# Reading a Two-Helix Binder, One Mutation at a Time

The target is a Fis family transcriptional regulator from Lachnospiraceae; the sequence shown may be one domain of it.

Target sequence: MKGKHRVIVSTKRLKYDFEIRRNITIIQGDSATGKTTLVDMIREAVNNPSGASVDLVCDKKCFVLDGTLWKEQLAAVSDSIVFIDEGNEFIKTIEFSKFIQNTDNYYVIVTRESLPALPYSVEEIYGIKTSGKYGRLEQKFNEFYRI

Starting binder sequence: QQEEREWLRQQMERLLRYYLFLQEKLVFFQFWLEEAERSGNRNAEEYKEFVEEAKERMEEVQRAYEELQRRLQ

Predicted structure:
């Protein structure tokens, strides 16, 4: 599944602005530098849309998938961008990999795990780079051999 | 001199781990591609593209590893 969907999520102190190009996007890196901010910001925006603390701009519905009832949650979600944070063991399973191949969602998975079973492009592995109050995605596939 | 050699060895180990990851990923892609083709899943063409991307990356990693190996001798 291929398409360009821009995601802008921001508070007064931090703004993420990035583009999703494929159905699976892997984000590795420092979202855990004491605080996981990207997925937490998405969750706050989705769970409290009338609040003023987090702004979310996207042409797709966003959903945060989490916990042991992941399959039941996904059964109710379509044509959406699904964010999955670290600590969700289900992302490592063949069952999950097979299930999402038959869905119409985009997946953004924040993890330090390699996840070889998921059918993502090796070109869709990113880190988060922050500069001042801005966060952006930067491809990581070259960091292992660009020396 | 000693510090540079240790750094080179660390980078070579990182490259080897990445190469092994790419091998494992290709094994899984073989399964997913076969399933997608059998079931007529539209992902089959994308999975073929992803397989070629991973193969190219393995070649790049191998060349980088060989270059570091030459620097270490």
């Amino acid at each position: 599944m291929k398409g360009k969907h821009r995601v802008i999520v921001s508070t007064k102190r931090l703004k993420y602005d990035f583009e999703i190009r494929r159905n699976i996007t892997i984000i590795q890196g420092d979202s855990a530098t004491g605080k996981t901010t990207l997925v937490d910001m998405i969750r706050e925006a989705v769970n409290n849309p009338s609040g003023a603390s987090v702004d979310l701009v996207c042409d797709k519905k966003c959903f945060v998938l989490d916990g042991t009832l992941w399959k039941e949650q996904l059964a109710a979600v379509s044509d959406s961008i699904v964010f999955i944070d670290e600590g969700n063991e289900f992302i490592k399973t063949i069952e999950f990999s097979k299930f999402i191949q038959n869905t119409d969602n985009y997946y953004v998975i924040v993890t330090r795990e390699s996840l070889p079973a998921l059918p993502y492009s090796v070109e869709e592995i990113y880190g988060i780079k922050t500069s001042g109050k801005y966060g952006r995605l930067e491809q990581k596939f070259n960091e292992f051999y660009r020396i | 001199q000693q510090e540079e050699r240790e750094w080179l060895r660390q980078q070579m180990e990182r490259l080897l781990r990445y190469y092994l990851f790419l091998q494992e990923k290709l094994v899984f892609f073989q399964f997913w591609l076969e399933e997608a083709e059998r079931s007529g899943n539209r992902n089959a063409e994308e999975y073929k593209e992803f397989v070629e991307e991973a193969k190219e990356r393995m070649e790049e990693v191998q060349r980088a590893y060989e270059e570091l190996q030459r620097r270490l001798q």

Every structure and every binding outcome below is a computer estimate; none has been measured in an experiment.

## Positions 43, 28 and 57: contacts from both helices

The starting design is the first baseline, and a mutation is carried forward only when the mutant is predicted to bind better. On the binder's helix 2, N43 hydrogen-bonds to the backbone of target Q101. What happens to binding when a mutant carries N to Y at position 43?

Prediction: affinity is about the same, so the baseline stays. Y43 gives up the backbone hydrogen bond but packs against target M1, N23 and Q101 and hydrogen-bonds to N23. The likely reading is that the new contacts roughly repay the lost one.

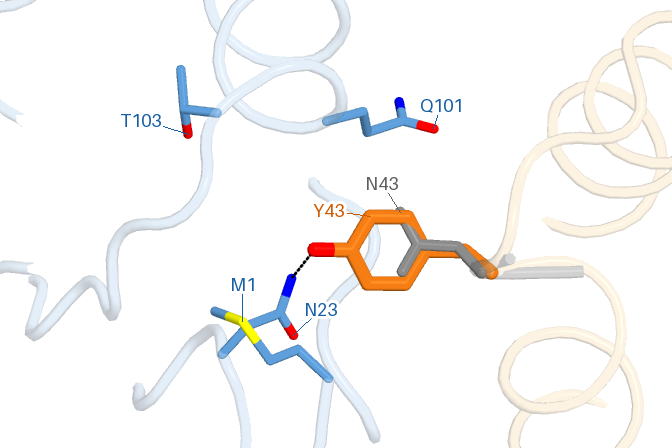
N to Y at position 43, with the old side chain in gray, the new one in orange and target residues M1, N23, Q101 and T103 in blue. In every panel, a dashed line is a polar contact in that particular model; a bond that most other predictions lack is treated as absent in the text.

On helix 1, binder F28 packs against target I94, P116 and A117. Can a smaller greasy side chain do the same job, in a mutant with F to L at position 28?

Prediction: this mutant is a poorer binder, and F28 stays. L28 keeps only P116, and nearby W32 loses its packing on I94, S97 and K98. Leucine is still hydrophobic, so the probable shortfall is the size and flat aromatic face of phenylalanine.

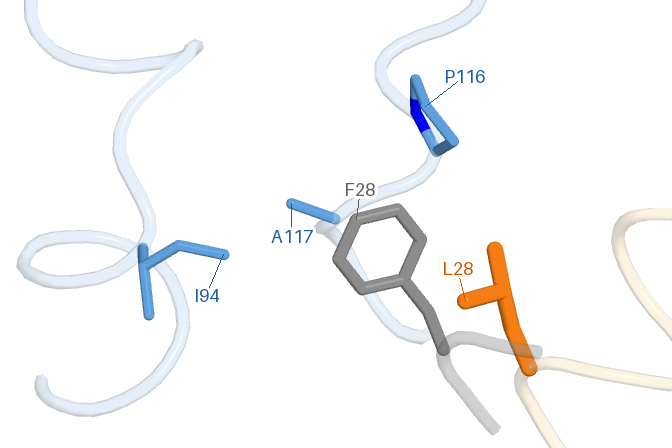
F to L at position 28, shown with target residues I94, P116 and A117.

Binder R57, on helix 2, forms a salt bridge with target E123 and packs on F141 and Y145. How does binding respond to R to I at position 57, which trades the charge for a purely greasy side chain?

Prediction: the mutant binds worse than the baseline, which is unchanged. I57 still packs on Y145, but its contacts with E123 and F141 are gone. An uncharged side chain cannot pair with E123, and that is a plausible cause of the loss.

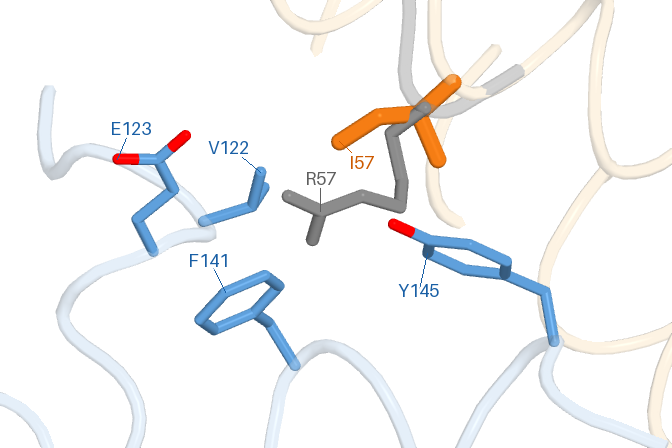
R to I at position 57, shown with target residues V122, E123, F141 and Y145.

## Positions 50, 64, 21 and 28: aromatic and greasy contacts

The next mutant has two mutations on helix 2: F to Y at position 50 and A to V at position 64. In the baseline, F50 packs on target R22, P119, Y120 and S121, while A64 packs on Y145. What do a hydroxyl group at one site and a little more bulk at the other do together?

Prediction: affinity is higher, and both mutations enter the baseline. Y50 keeps R22, Y120 and S121 and adds a hydrogen bond to N23, though it loses P119. V64 now packs on I147 instead of Y145. The added polar contact may help, but the mutations arrive together, so neither can be given the credit.

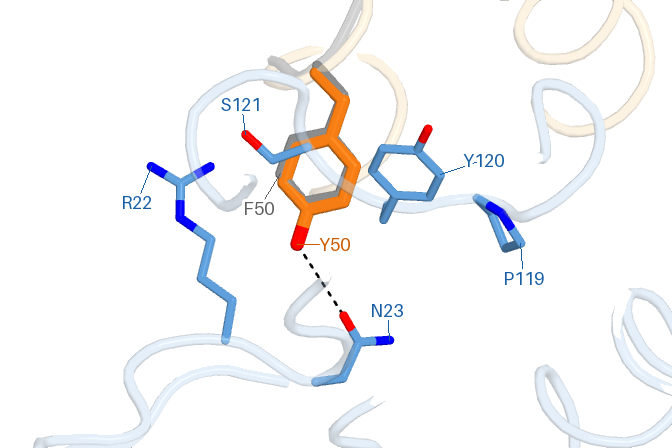
F to Y at position 50, shown with target residues R22, N23, P119, Y120 and S121.

Does a hydroxyl also suit position 21? Binder F21, on helix 1, packs on target S114, P116, Y120 and I125. This mutant combines F to Y at position 21 with N to Y at position 43, where N43 again hydrogen-bonds to the backbone of Q101.

Prediction: the pair binds about as well as the baseline, and neither mutation is kept. Y21 hydrogen-bonds to Y120 and still packs on S114, but loses P116 and I125. Y43 packs on M1, N23 and Q101. Polar gains and greasy losses may offset each other, though the separate effects cannot be told apart.

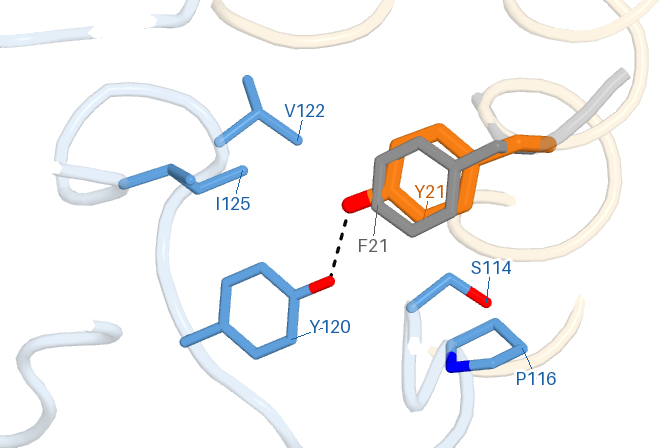
F to Y at position 21, shown with target residues S114, P116, Y120, V122 and I125.

Position 28 returns, with F28 still packing on target I94, P116 and A117. If the side chain shrinks further, with F to V at position 28, how much does binding depend on it?

Prediction: this is a far poorer binder, and the baseline holds. V28 touches P116 but not I94 or A117, and neighbors F21 and K25 also lose contact with P116. As with leucine, the probable problem is too little side chain to fill the space of the aromatic ring.

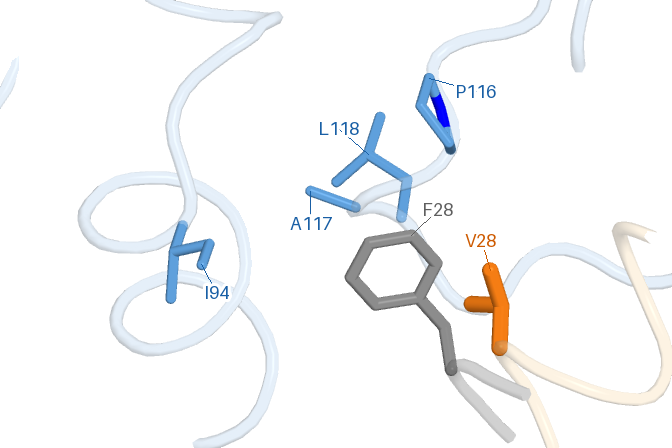
F to V at position 28, shown with target residues I94, P116, A117 and L118.

## Positions 53, 35 and 46: acidic side chains

Binder E53, on helix 2, forms a salt bridge with target R22, hydrogen-bonds to S121 and packs on E123. Can a large aromatic take over, in a mutant with E to Y at position 53?

Prediction: affinity is much lower, and E53 stays. Y53 packs on V122 and E123 but has neither the salt bridge nor the hydrogen bond. Tyrosine has no negative charge to offer R22, which probably accounts for part of the loss.

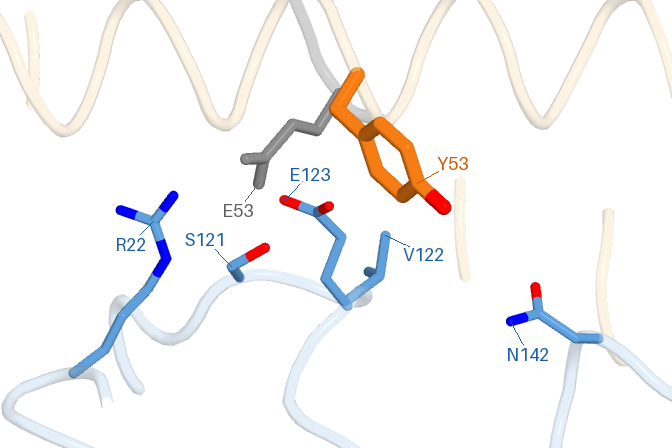
E to Y at position 53, shown with target residues R22, S121, V122, E123 and N142.

Not every acidic residue need matter equally. Binder E35, on helix 1, has only a marginal contact with target K98 in the baseline. What is the effect of E to M at position 35, which removes the charge?

Prediction: there is no clear change, and the baseline stays. M35 meets K98 just as lightly. With so little contact before or after, the side chain here probably has little influence.

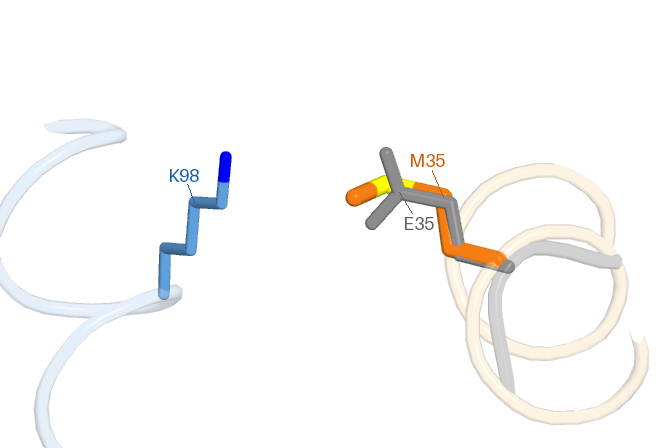
E to M at position 35, shown with target residue K98.

Binder E46, on helix 2, reaches the start of the target chain, hydrogen-bonding to the backbone of M1 and packing on it. Does binding suffer when a mutant shortens this side chain, with E to S at position 46?

Prediction: binding is about level with the baseline, which is kept. S46 makes only slight contact with M1, and the hydrogen bond is gone. The contacts do not explain why this loss costs so little.

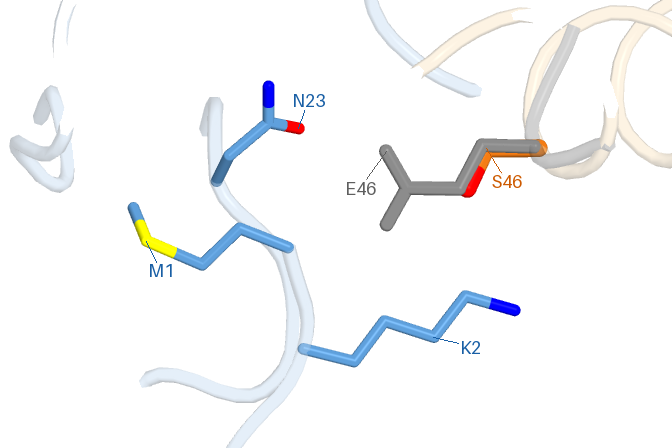
E to S at position 46, shown with target residues M1, K2 and N23.

## Positions 18, 14 and 53: near F144 and R22

Binder Y18, on helix 1, packs on target F144. Removing an aromatic ring might seem costly. Is it, in a mutant with Y to A at position 18?

Prediction: the mutant is a better binder, and A18 joins the baseline. A18 still packs on F144, while F21 and L22 now pack on F141 and R57 hydrogen-bonds to N142. The smaller side chain may let its neighbors settle closer to the target, though this is an inference.

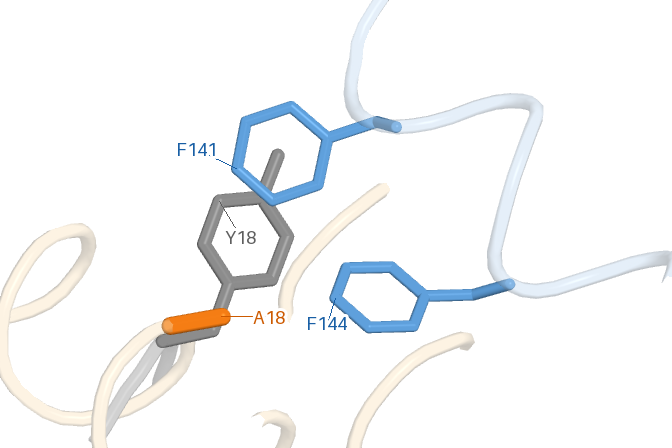
Y to A at position 18, shown with target residues F141 and F144.

One helical turn earlier, binder R14 forms a salt bridge with target E143 and packs on F144. Is another positive side chain an adequate stand-in, with R to K at position 14?

Prediction: affinity stays about the same, and the mutation is not carried forward. K14 settles into no lasting contact with the target, so the salt bridge and the packing both disappear. Contacts at this position probably add little to binding.

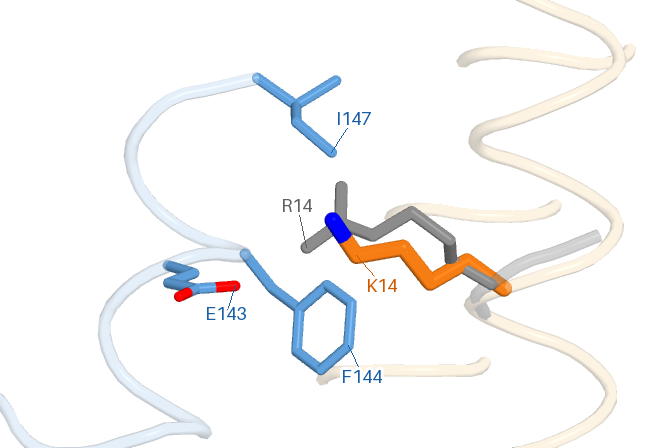
R to K at position 14, shown with target residues E143, F144 and I147.

The baseline has changed since tyrosine was placed at position 53, but E53 still has its salt bridge with target R22, its hydrogen bond to S121 and its packing on E123. Does E to Y at position 53 fare differently now?

Prediction: the mutant is again much worse than the baseline, which stands. Y53 packs on V122 and E123, and R57 also loses its salt bridge with E123. The missing negative charge opposite R22 remains a likely cause.

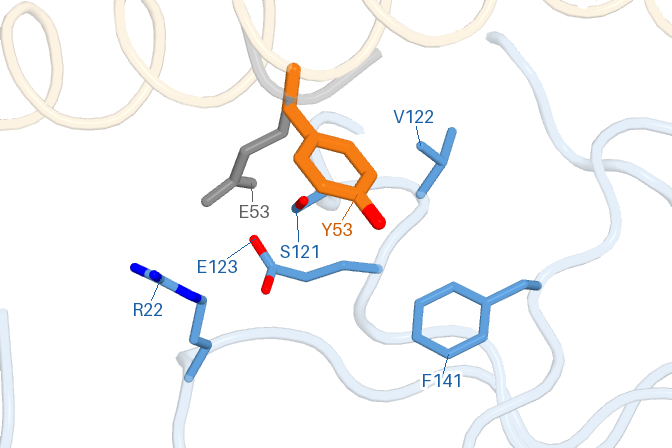
E to Y at position 53 in the newer baseline, shown with target residues R22, S121, V122, E123 and F141.

## Positions 32, 47, 24, 60 and 53: from the large aromatics to the acids

Binder W32, on helix 1, packs on target I94, S97, K98, Q101 and P119 and hydrogen-bonds to the backbone of A117. Binder Y47, on helix 2, hydrogen-bonds to Q101 and packs on P119. Can leucine replace both, in a mutant with W to L at position 32 and Y to L at position 47?

Prediction: this double mutant binds far worse, and the baseline is unchanged. L32 only grazes P116, and L47 only grazes P119. Leucine has neither the aromatic surface nor the polar group of the residues it replaces, which likely explains the drop. How the loss divides between the two sites is unknown.

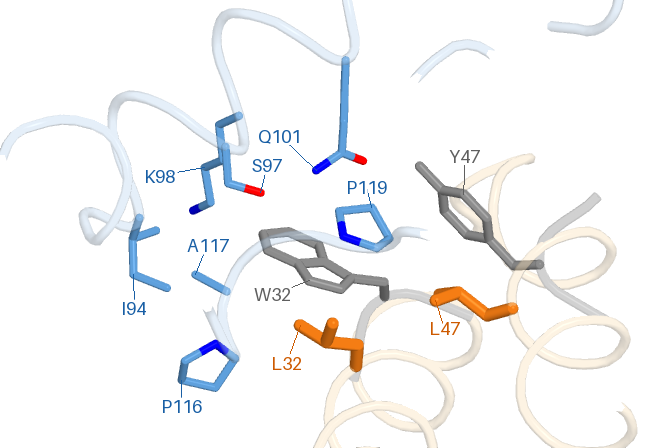
W to L at position 32 and Y to L at position 47, shown with target residues I94, S97, K98, Q101, P116, A117 and P119.

Binder E24, on helix 1, packs on target P116. What does a slightly shorter acid do here, with E to D at position 24?

Prediction: affinity barely differs, and E24 stays. D24 also packs on P116. The charge and the contact are both preserved, which fits the lack of change.

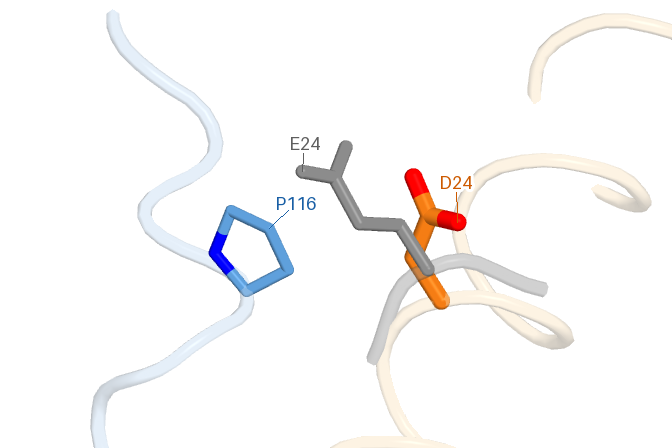
E to D at position 24, shown with target residue P116.

Binder E60, on helix 2, hydrogen-bonds to target Y145 and packs on it. Which matters more, the polar contact or the packing, when a mutant carries E to I at position 60?

Prediction: the mutant is roughly equal to the baseline and does not replace it. I60 keeps the packing on Y145 without the hydrogen bond. A greasy side chain can suit an aromatic neighbor, which may make up for the lost polar contact.

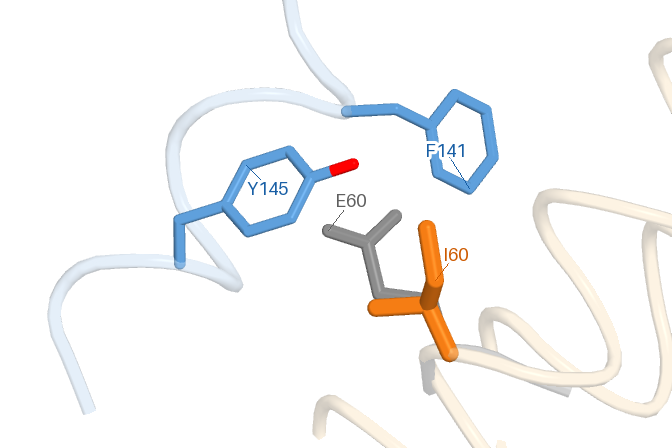
E to I at position 60, shown with target residues F141 and Y145.

If the charge at position 53 matters, is charge alone enough? E to D at position 53 keeps the acid but shortens its reach. The existing E53 pairs with target R22, hydrogen-bonds to S121 and packs on E123.

Prediction: the mutant is a far poorer binder, so E53 remains. D53 has only faint contact with S121, V122 and E123, and the salt bridge with R22 is absent. The shorter side chain probably cannot reach what glutamate reaches.

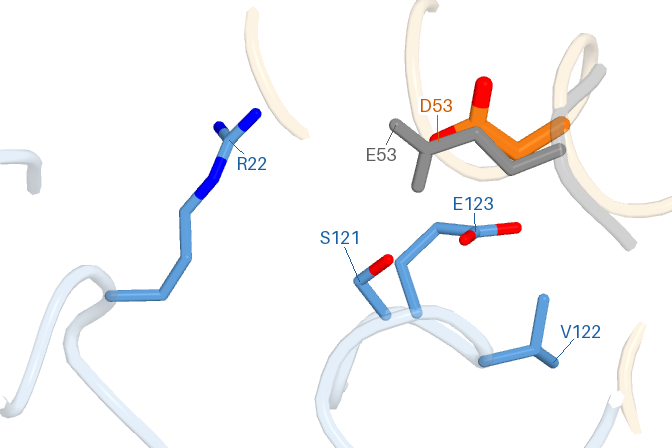
E to D at position 53, shown with target residues R22, S121, V122 and E123.

## Positions 29 and 22: the middle of helix 1

Binder F29 packs on target P119. Does this site need a greasy ring, or can it use a small polar side chain, in a mutant with F to N at position 29?

Prediction: affinity is higher, and N29 enters the baseline. Its side chain hydrogen-bonds to the backbone of Y120, and Y50 regains its hydrogen bond to N23. Asparagine's polar amide suits a backbone partner, a likely source of the gain.

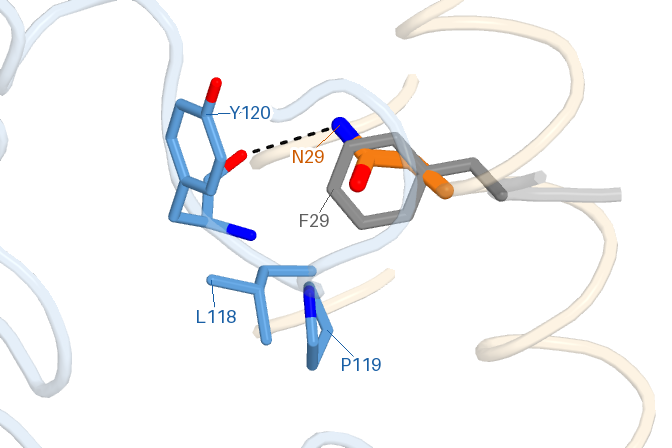
F to N at position 29, shown with target residues L118, P119 and Y120.

Binder L22 packs on target V122 and F141. Does a polar swap work here too, with L to E at position 22?

Prediction: the mutant binds much worse, and L22 stays. E22 still packs on V122 and gains a hydrogen bond to Y145, but loses F141. Placing a negative charge among greasy neighbors is probably unfavorable, and the new hydrogen bond does not make up for it.

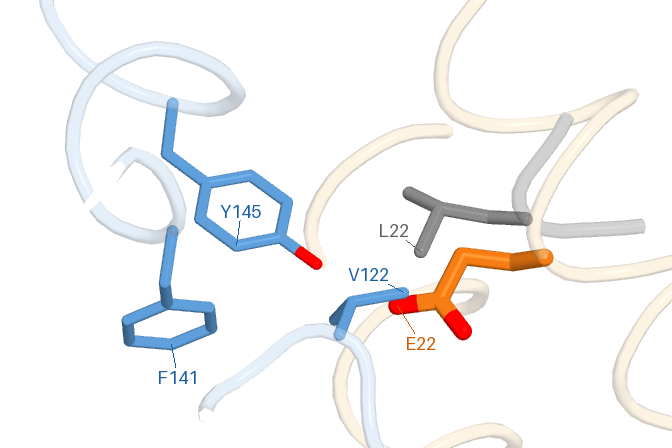
L to E at position 22, shown with target residues V122, F141 and Y145.

## The best design and what the target wants

The final baseline is the best design overall, with Y50, V64, A18 and N29. Its predicted affinity is far higher than that of the starting design.

Final binder sequence: QQEEREWLRQQMERLLRAYLFLQEKLVFNQFWLEEAERSGNRNAEEYKEYVEEAKERMEEVQRVYEELQRRLQ

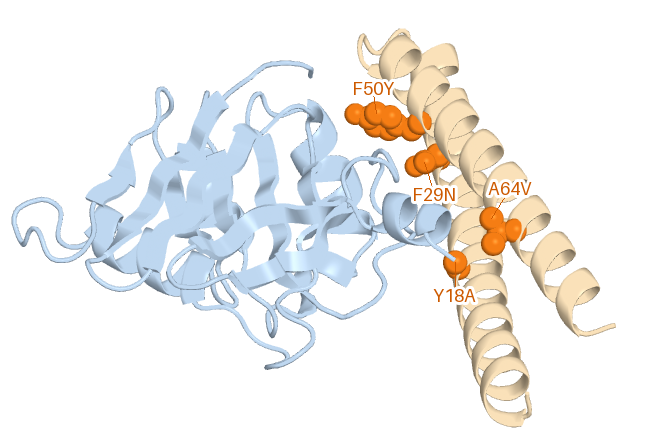
The whole final complex, with the target in pale blue, the binder in pale orange and the side chains that differ from the start as orange spheres.

For this target, the predictions favor a large aromatic at binder position 28, against I94, P116 and A117; leucine and valine both fall short. They also favor keeping W32 and Y47, although those were only changed together, so their separate worth is unclear. Position 22 favors a greasy side chain against V122 and F141, not an acid.

Charge matters most where it has a partner within reach. Position 53 favors glutamate, because tyrosine lacks the charge and aspartate the length to pair with R22. Position 57 favors arginine, opposite E123, over isoleucine.

Smaller or more polar can also be better: alanine at position 18 beside F144, and asparagine at position 29 near the backbone of Y120. Tyrosine at 50 and valine at 64 are favored as a pair, with their shares unresolved. Positions 14, 24, 35, 43, 46 and 60 tolerate the changes tried, so they offer some freedom. What to avoid, the predictions suggest, is shrinking F28, shortening or neutralizing E53, or putting a charge at position 22.